# Minibinder designs against an EthD domain-containing protein

The target was an EthD domain-containing protein from Alphaproteobacteria.

Target sequence: MIKVISMLKRRADITHQHFSDYWYNIHAPLGNRIAPADALSARYVQNHALTMKGGGEAPYDAVAELYFEDMAAMKRWTDWYHSEAGKPLRDDELNFMDVSQRVIVVTDERVMRDNLTERLAALKGASK

Starting binder sequence: MPPYDSSLEAWKDHFGDADPEYFRRMTRGFRKLLALLAKELRAAGGDREARAEIRREMRAIRANFRDFVRAYEEKLRSQ

The predicted pose of the binder on its target:
Amino acid sequence: MIKVISMLKRRADITHQHFSDYWYNIHAPLGNRIAPADALSARYVQNHALTMKGGGEAPYDAVAELYFEDMAAMKRWTDWYHSEAGKPLRDDELNFMDVSQRVIVVTDERVMRDNLTERLAALKGASK
Amino acid sequence: MPPYDSSLEAWKDHFGDADPEYFRRMTRGFRKLLALLAKELRAAGGDREARAEIRREMRAIRANFRDFVRAYEEKLRSQ
């Protein structure tokens, strides 16, 4: 399983909230629609930076996570994304992000502990 | 595709002061999505499952766009 992690920064002329609203409501639906089904990641997660008290401006506005079964699945996405057919998605990035600041890391995810589902269930039970 | 599930109340809580450029860019984005889906709906021909899926997504985007516009107009009135 391959996870592509991307750090995204907003355009200087928009707010963090504008970035977040456009990314979630416009850009992701656009990408989901125009990409071929066999190029789409198996799971797409948006992580929107939180405003932390006393922390100043975060270095990035978001972390995107794309999950692929293997390198071949990832290659189908990257080949489409860089092709002429992917240009509408690349052009839409200019509406909300500074593409020059994007950082991408292709990773092999290794889970060292996973109690999240259990602990979230316990939290809901405790708050009743 | 994940459905957008924000409501009018969610939009009212999400954005700060009225910003005409923010509104213009978001509005352009919603219209671009709807135009794309309308084109795909015309191209789907007799594929009933594809058309139903496209129509469902269009309804969700229209509802989201409507709530966005209403929340912005309310923000303008409260300035």

All structures and binding outcomes here were predicted by computation, and none was measured in an assay.

## 1. R25A/G29I

R25A/G29I scored far below the starting baseline and yielded no reliable pose. In binder helix 2, R25 had formed a salt bridge with target D13, while G29 had grazed target Y22 and I26. Losing the charge pair or crowding the space beside glycine could have been responsible.

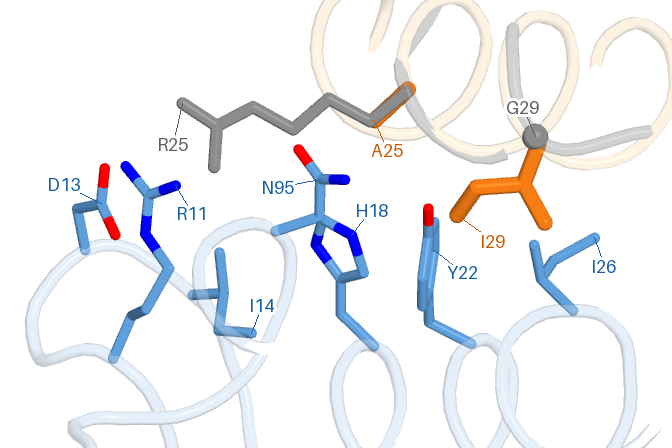
R25A/G29I laid onto the baseline pose near target D13, Y22 and I26, with old side chains gray, new ones orange and target residues blue. Dashes in these pictures mark polar contacts in a single prediction; only those that persist from model to model count as bonds in the text.

## 2. G29F/F30D

G29F/F30D was computed to be strongly unfavorable, and the binder could not be placed with confidence. Its F30 had rested against target N25 and I26. Aspartate probably suited that partly nonpolar patch poorly, though the ring added at binder position 29 may also have interfered.

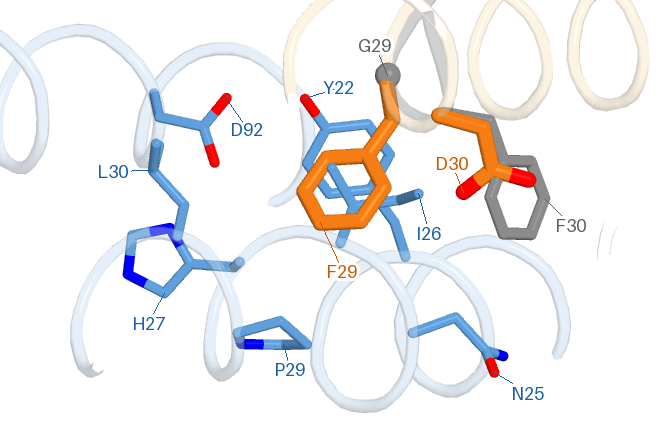
G29F/F30D overlaid on the baseline pose beside target Y22, N25 and I26.

## 3. W11N/I54Q

With W11N/I54Q, the design scored far below the baseline. W11 in binder helix 1 had covered target D21 and N25; in a shifted pose, asparagine hydrogen-bonded to target T51 instead. Binder Q54 met target R33, but binder N64 lost its hydrogen bond to target N25. The large indole may have helped hold the original orientation.

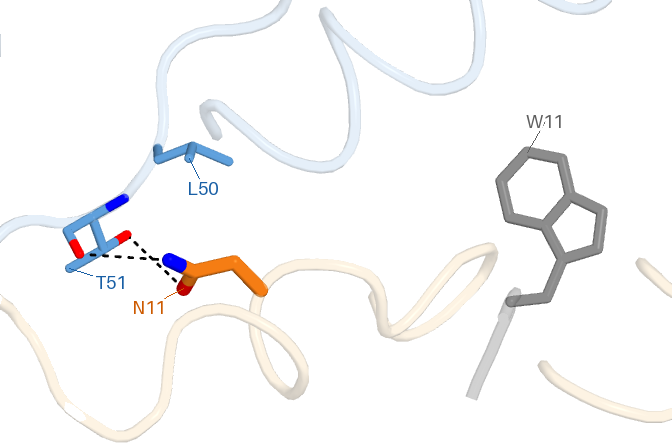
W11N near target L50 and T51, with the old binder laid onto the new pose.

## 4. F30K/I54L

F30K/I54L scored below the baseline. Lysine kept contact with target I26 but not N25, while leucine in binder helix 3 only brushed target R33, as isoleucine had. A flexible, charged chain was plausibly a poor substitute for the flat phenyl ring.

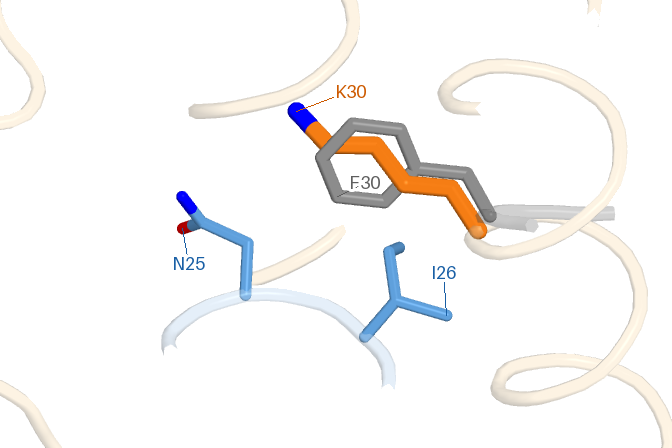
F30K beside target N25 and I26.

## 5. Y22F/L33K

The pair Y22F/L33K was computed to be highly unfavorable, leaving no dependable pose. Binder L33 had nestled among target I26, P29 and L30, a hydrophobic patch where burying a charge would likely be costly. Y22F also removed the hydroxyl available for hydrogen bonding to target D21.

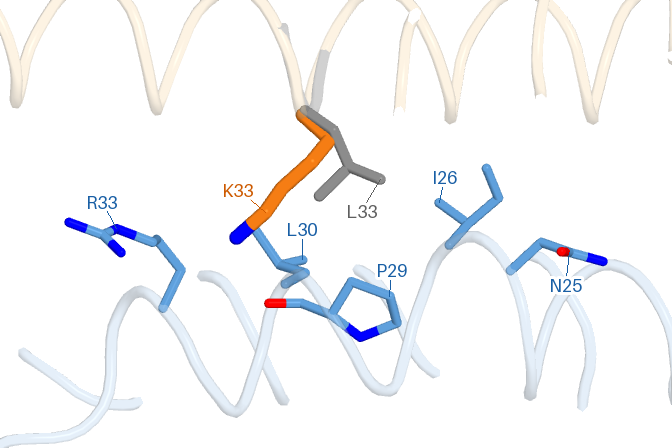
L33K superimposed on the baseline pose near target I26, P29 and L30.

## 6. F30N/L36P

F30N/L36P scored far below the baseline, with no trustworthy placement. Binder F30 had contacted target N25 and I26, and binder L36 had lain against target R33 and I34. Both hydrophobic side chains were replaced, and proline may also have disrupted helix 2.

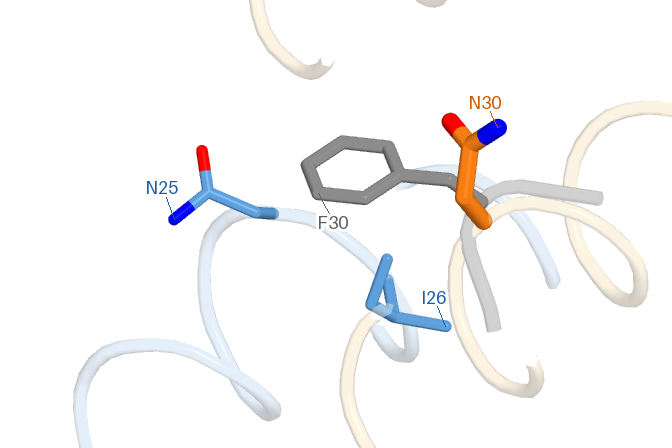
F30N laid onto the baseline pose at target N25 and I26.

## 7. M1E/F30V

M1E/F30V was computed to be unfavorable. The binder's first residue lost its contacts with target N32 and R33, and valine reached target I26 but no longer N25. Either loss of packing could have mattered.

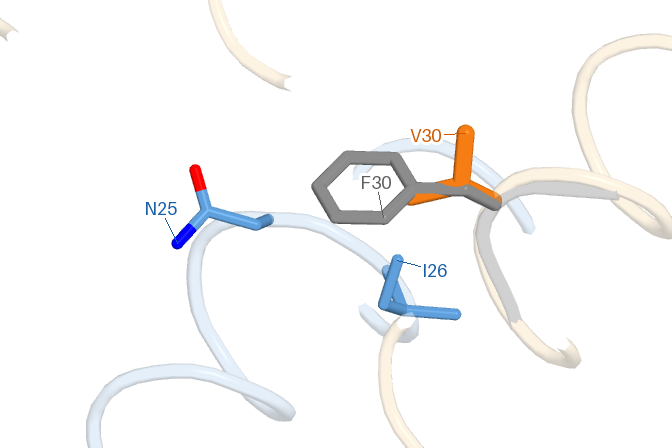
F30V next to target N25 and I26.

## 8. F15W/Y22F

F15W/Y22F scored above the baseline and replaced it. Binder F22 stayed against target H18 without tyrosine's hydrogen bond to target D21. Loop residue W15 made no stable target contact, whereas F15 had grazed target Q17. Binder H14, D19 and R25 gained packing against target D21, H18 and Y22, respectively, although R25 lost its salt bridge to target D13.

The benefit may have come from this rearrangement, but could not be assigned to either change. Tolerance of Y22F here pointed to L33K as the likelier problem in design 5.

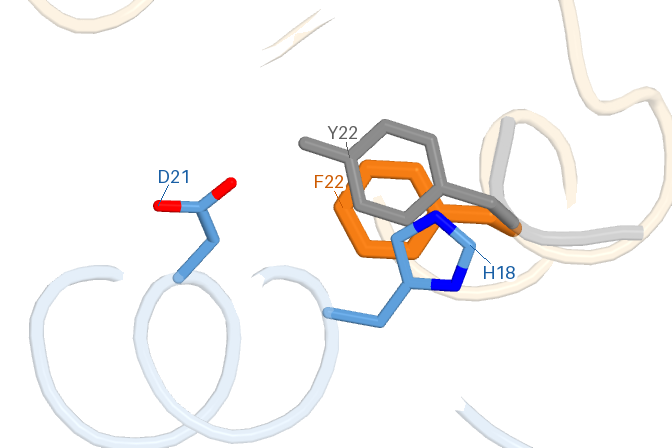
Y22F beside target H18 and D21.

## 9. F22H/I54E

Against the new baseline, F22H/I54E was computed to be strongly unfavorable, and its pose was unresolved. Binder F22 had packed against target H18, a role the more polar histidine may have filled poorly. Binder I54 had only skimmed target R33, and the effect of glutamate there remained unclear.

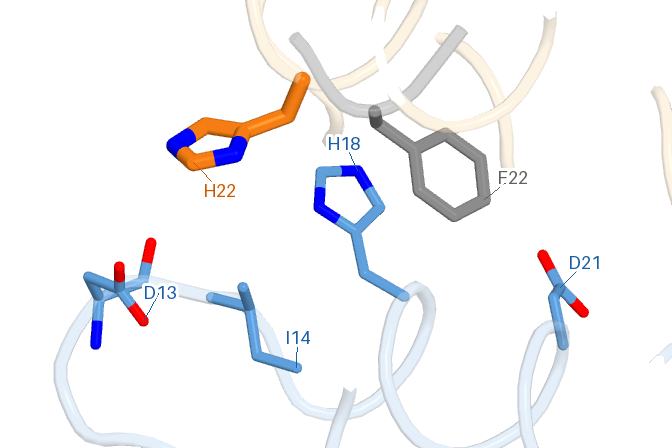
F22H overlaid on the baseline pose near target H18 and D21.

## 10. D19K/F22Y

D19K/F22Y scored about level with the baseline and was not kept. Tyrosine restored the hydrogen bond to target D21, while lysine lost the loop contact that aspartate had made with target H18. Either aromatic residue seemed acceptable at binder position 22, although the two changes might have offset each other.

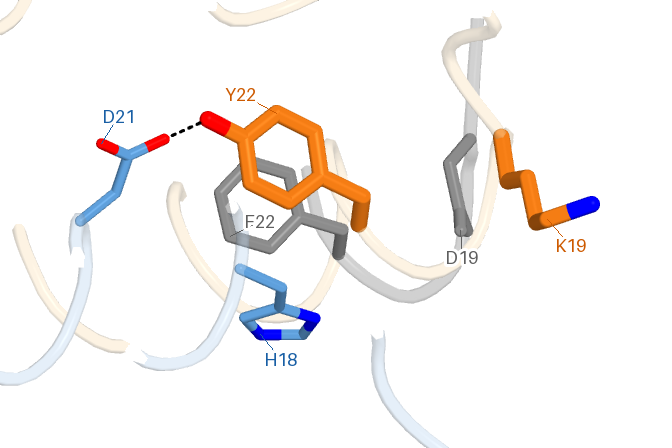
D19K/F22Y with target H18 and D21.

## 11. L33R/L37F

The L33R/L37F design scored far below the baseline and gave no convincing pose. As in design 5, a positive charge replaced the leucine facing target I26, P29 and L30, suggesting that this patch needed a nonpolar partner. Extra bulk at binder position 37, previously against target R33, may have contributed.

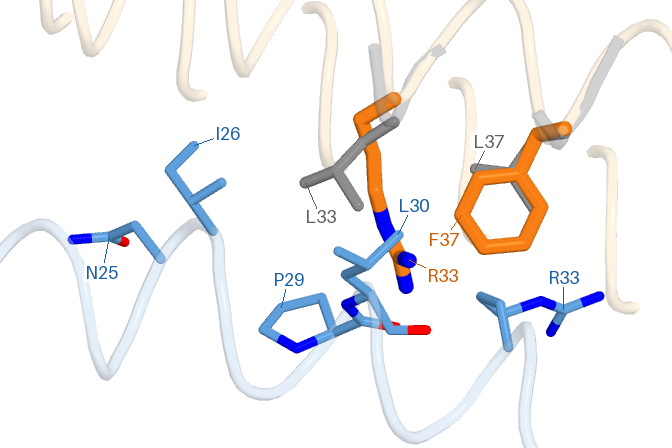
L33R/L37F laid onto the baseline pose near target I26, P29, L30 and R33.

## 12. F22S/F30W

F22S/F30W was computed to be very unfavorable. Serine hydrogen-bonded to target H18, and tryptophan reached target N25 as well as I26. However, the packing gained by binder H14, D19 and R25 in design 8 disappeared. The new contacts apparently could not compensate for removing one ring and enlarging another.

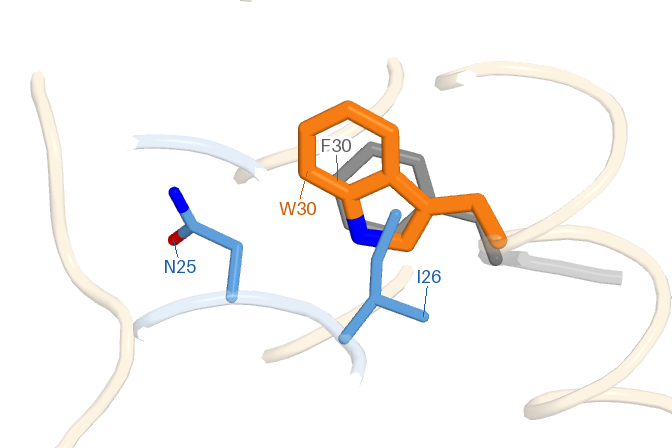
F30W beside target N25 and I26.

## 13. M26V/N64H

M26V/N64H scored far below the baseline and adopted a different pose. Binder M26 had spanned target D21, Y22 and I26, whereas valine only grazed target N25, I26 and P29. The hydrogen bond from binder position 64 moved from target N25 to Y22. Short, branched valine may have lacked methionine's reach, though either change could have moved the binder.

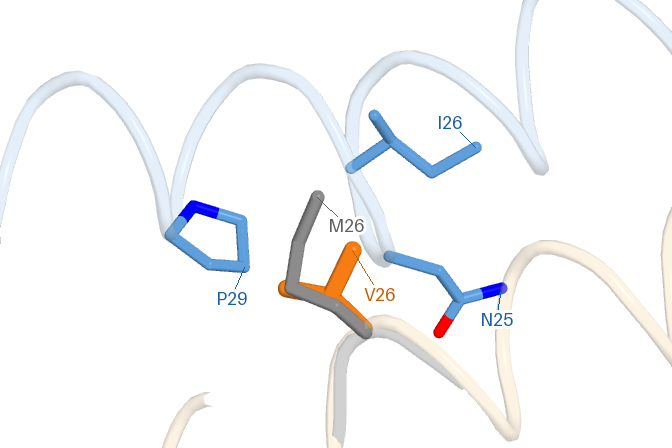
M26V near target N25, I26 and P29, with the old binder laid onto the new pose.

## 14. M1V/F22T

M1V/F22T was computed to be markedly unfavorable. Neither residue at binder position 1 held a steady target contact. Threonine still touched target H18, but binder L33 lost contact with target I26. These modest differences did not fully explain the large drop, which nevertheless fit a preference for phenylalanine or tyrosine at binder position 22.

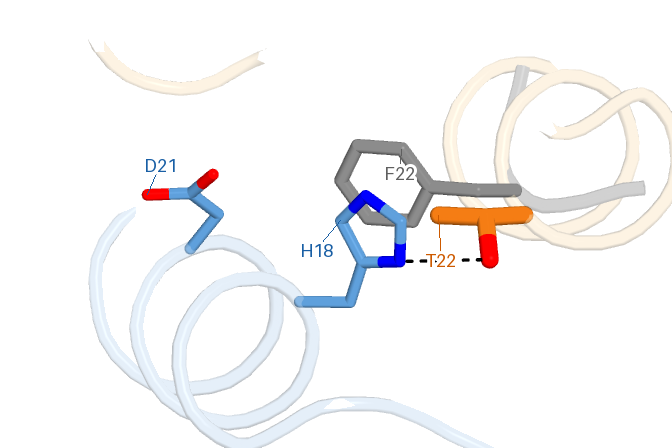
F22T near target H18 and D21.

## 15. D19N/F30A

D19N/F30A scored below the baseline. Asparagine preserved the loop contact with target H18, but alanine scarcely reached target I26. Salt bridges from binder K32 to target D92 and binder E53 to target R33 were lost, while binder R25 regained its bridge to target D13. Reduced hydrophobic packing was a plausible cause.

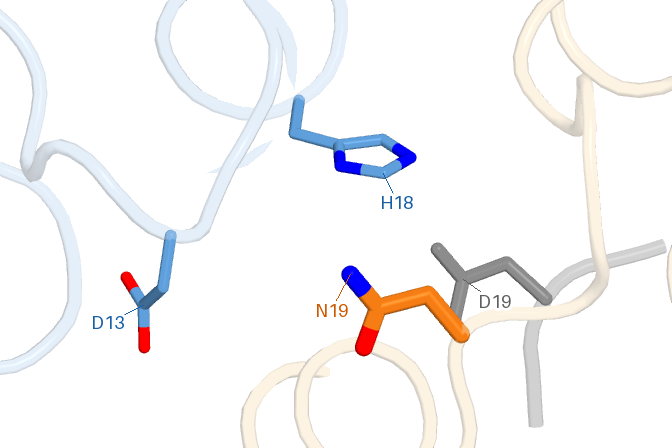
D19N beside target D13 and H18.

## 16. Y4E/S6Y

Y4E/S6Y was computed to be favorable and became the baseline. In the binder's N-terminal loop, S6 had made no lasting target contact; tyrosine hydrogen-bonded to target D21 and packed against D21, Y24 and N25. Y4E gave up only a glancing contact with target Y24. Binder W15 also gained contact with target H18 as binder D19 lost it. The added aromatic surface was the likelier source of the gain, although S6Y was never tried alone.

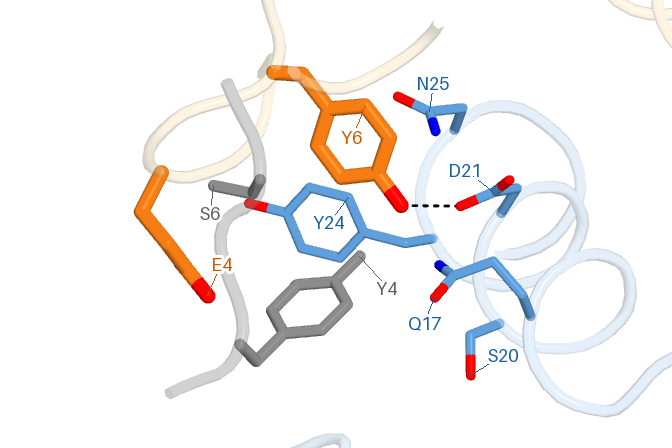
Y4E/S6Y near target D21, Y24 and N25, with the old binder laid onto the new pose.

## 17. F30Y/L76K

F30Y/L76K scored below that baseline. Tyrosine contacted target I26 just as phenylalanine had, and binder position 76 in helix 3 had no steady target contact before or after. The contacts did not explain the decline.

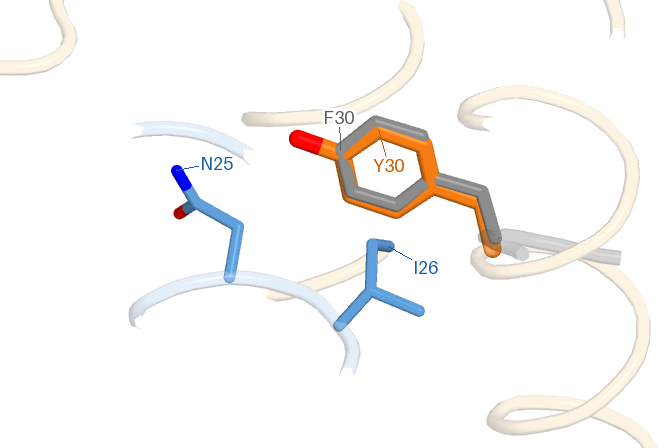
F30Y next to target N25 and I26.

## Final design

Design 16 was the best overall, carrying Y4E/S6Y/F15W/Y22F. It scored above the starting binder and had a confidently predicted interface.

Final sequence: MPPEDYSLEAWKDHWGDADPEFFRRMTRGFRKLLALLAKELRAAGGDREARAEIRREMRAIRANFRDFVRAYEEKLRSQ

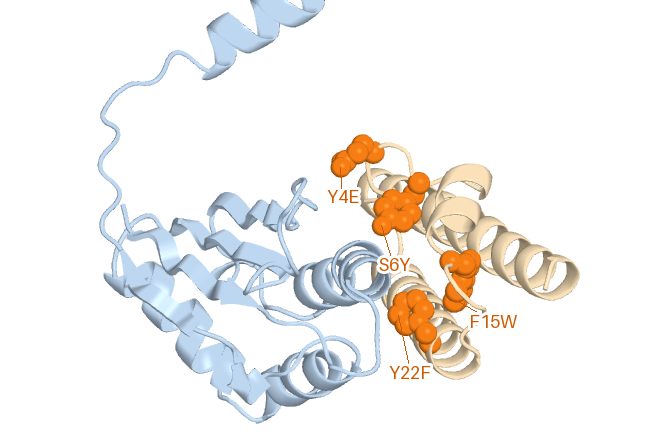
The final complex, with the target pale blue, the binder pale orange and side chains that differ from the start as orange spheres.

## What the predictions favored

The predictions favored a hydrophobic face on binder helix 2: phenylalanine or tyrosine at position 22 against target H18, methionine at 26 across target D21, Y22 and I26, phenylalanine at 30 against target I26, and leucine at 33 on target I26, P29 and L30. Binder Y6 and W11 added aromatic packing over target D21 and N25. Around this core, binder R25 paired with target D13, binder E40 and E57 paired with target R33, and binder N64 hydrogen-bonded to target N25.

Because changes came in pairs, individual preferences remained inferences. On the binder, the predictions argued against a positive charge at 33, smaller polar residues at 11 or 22, valine at 26, bulk at 29 and proline within helix 2. Every design that replaced F30 scored lower, even when the replacement was another aromatic residue.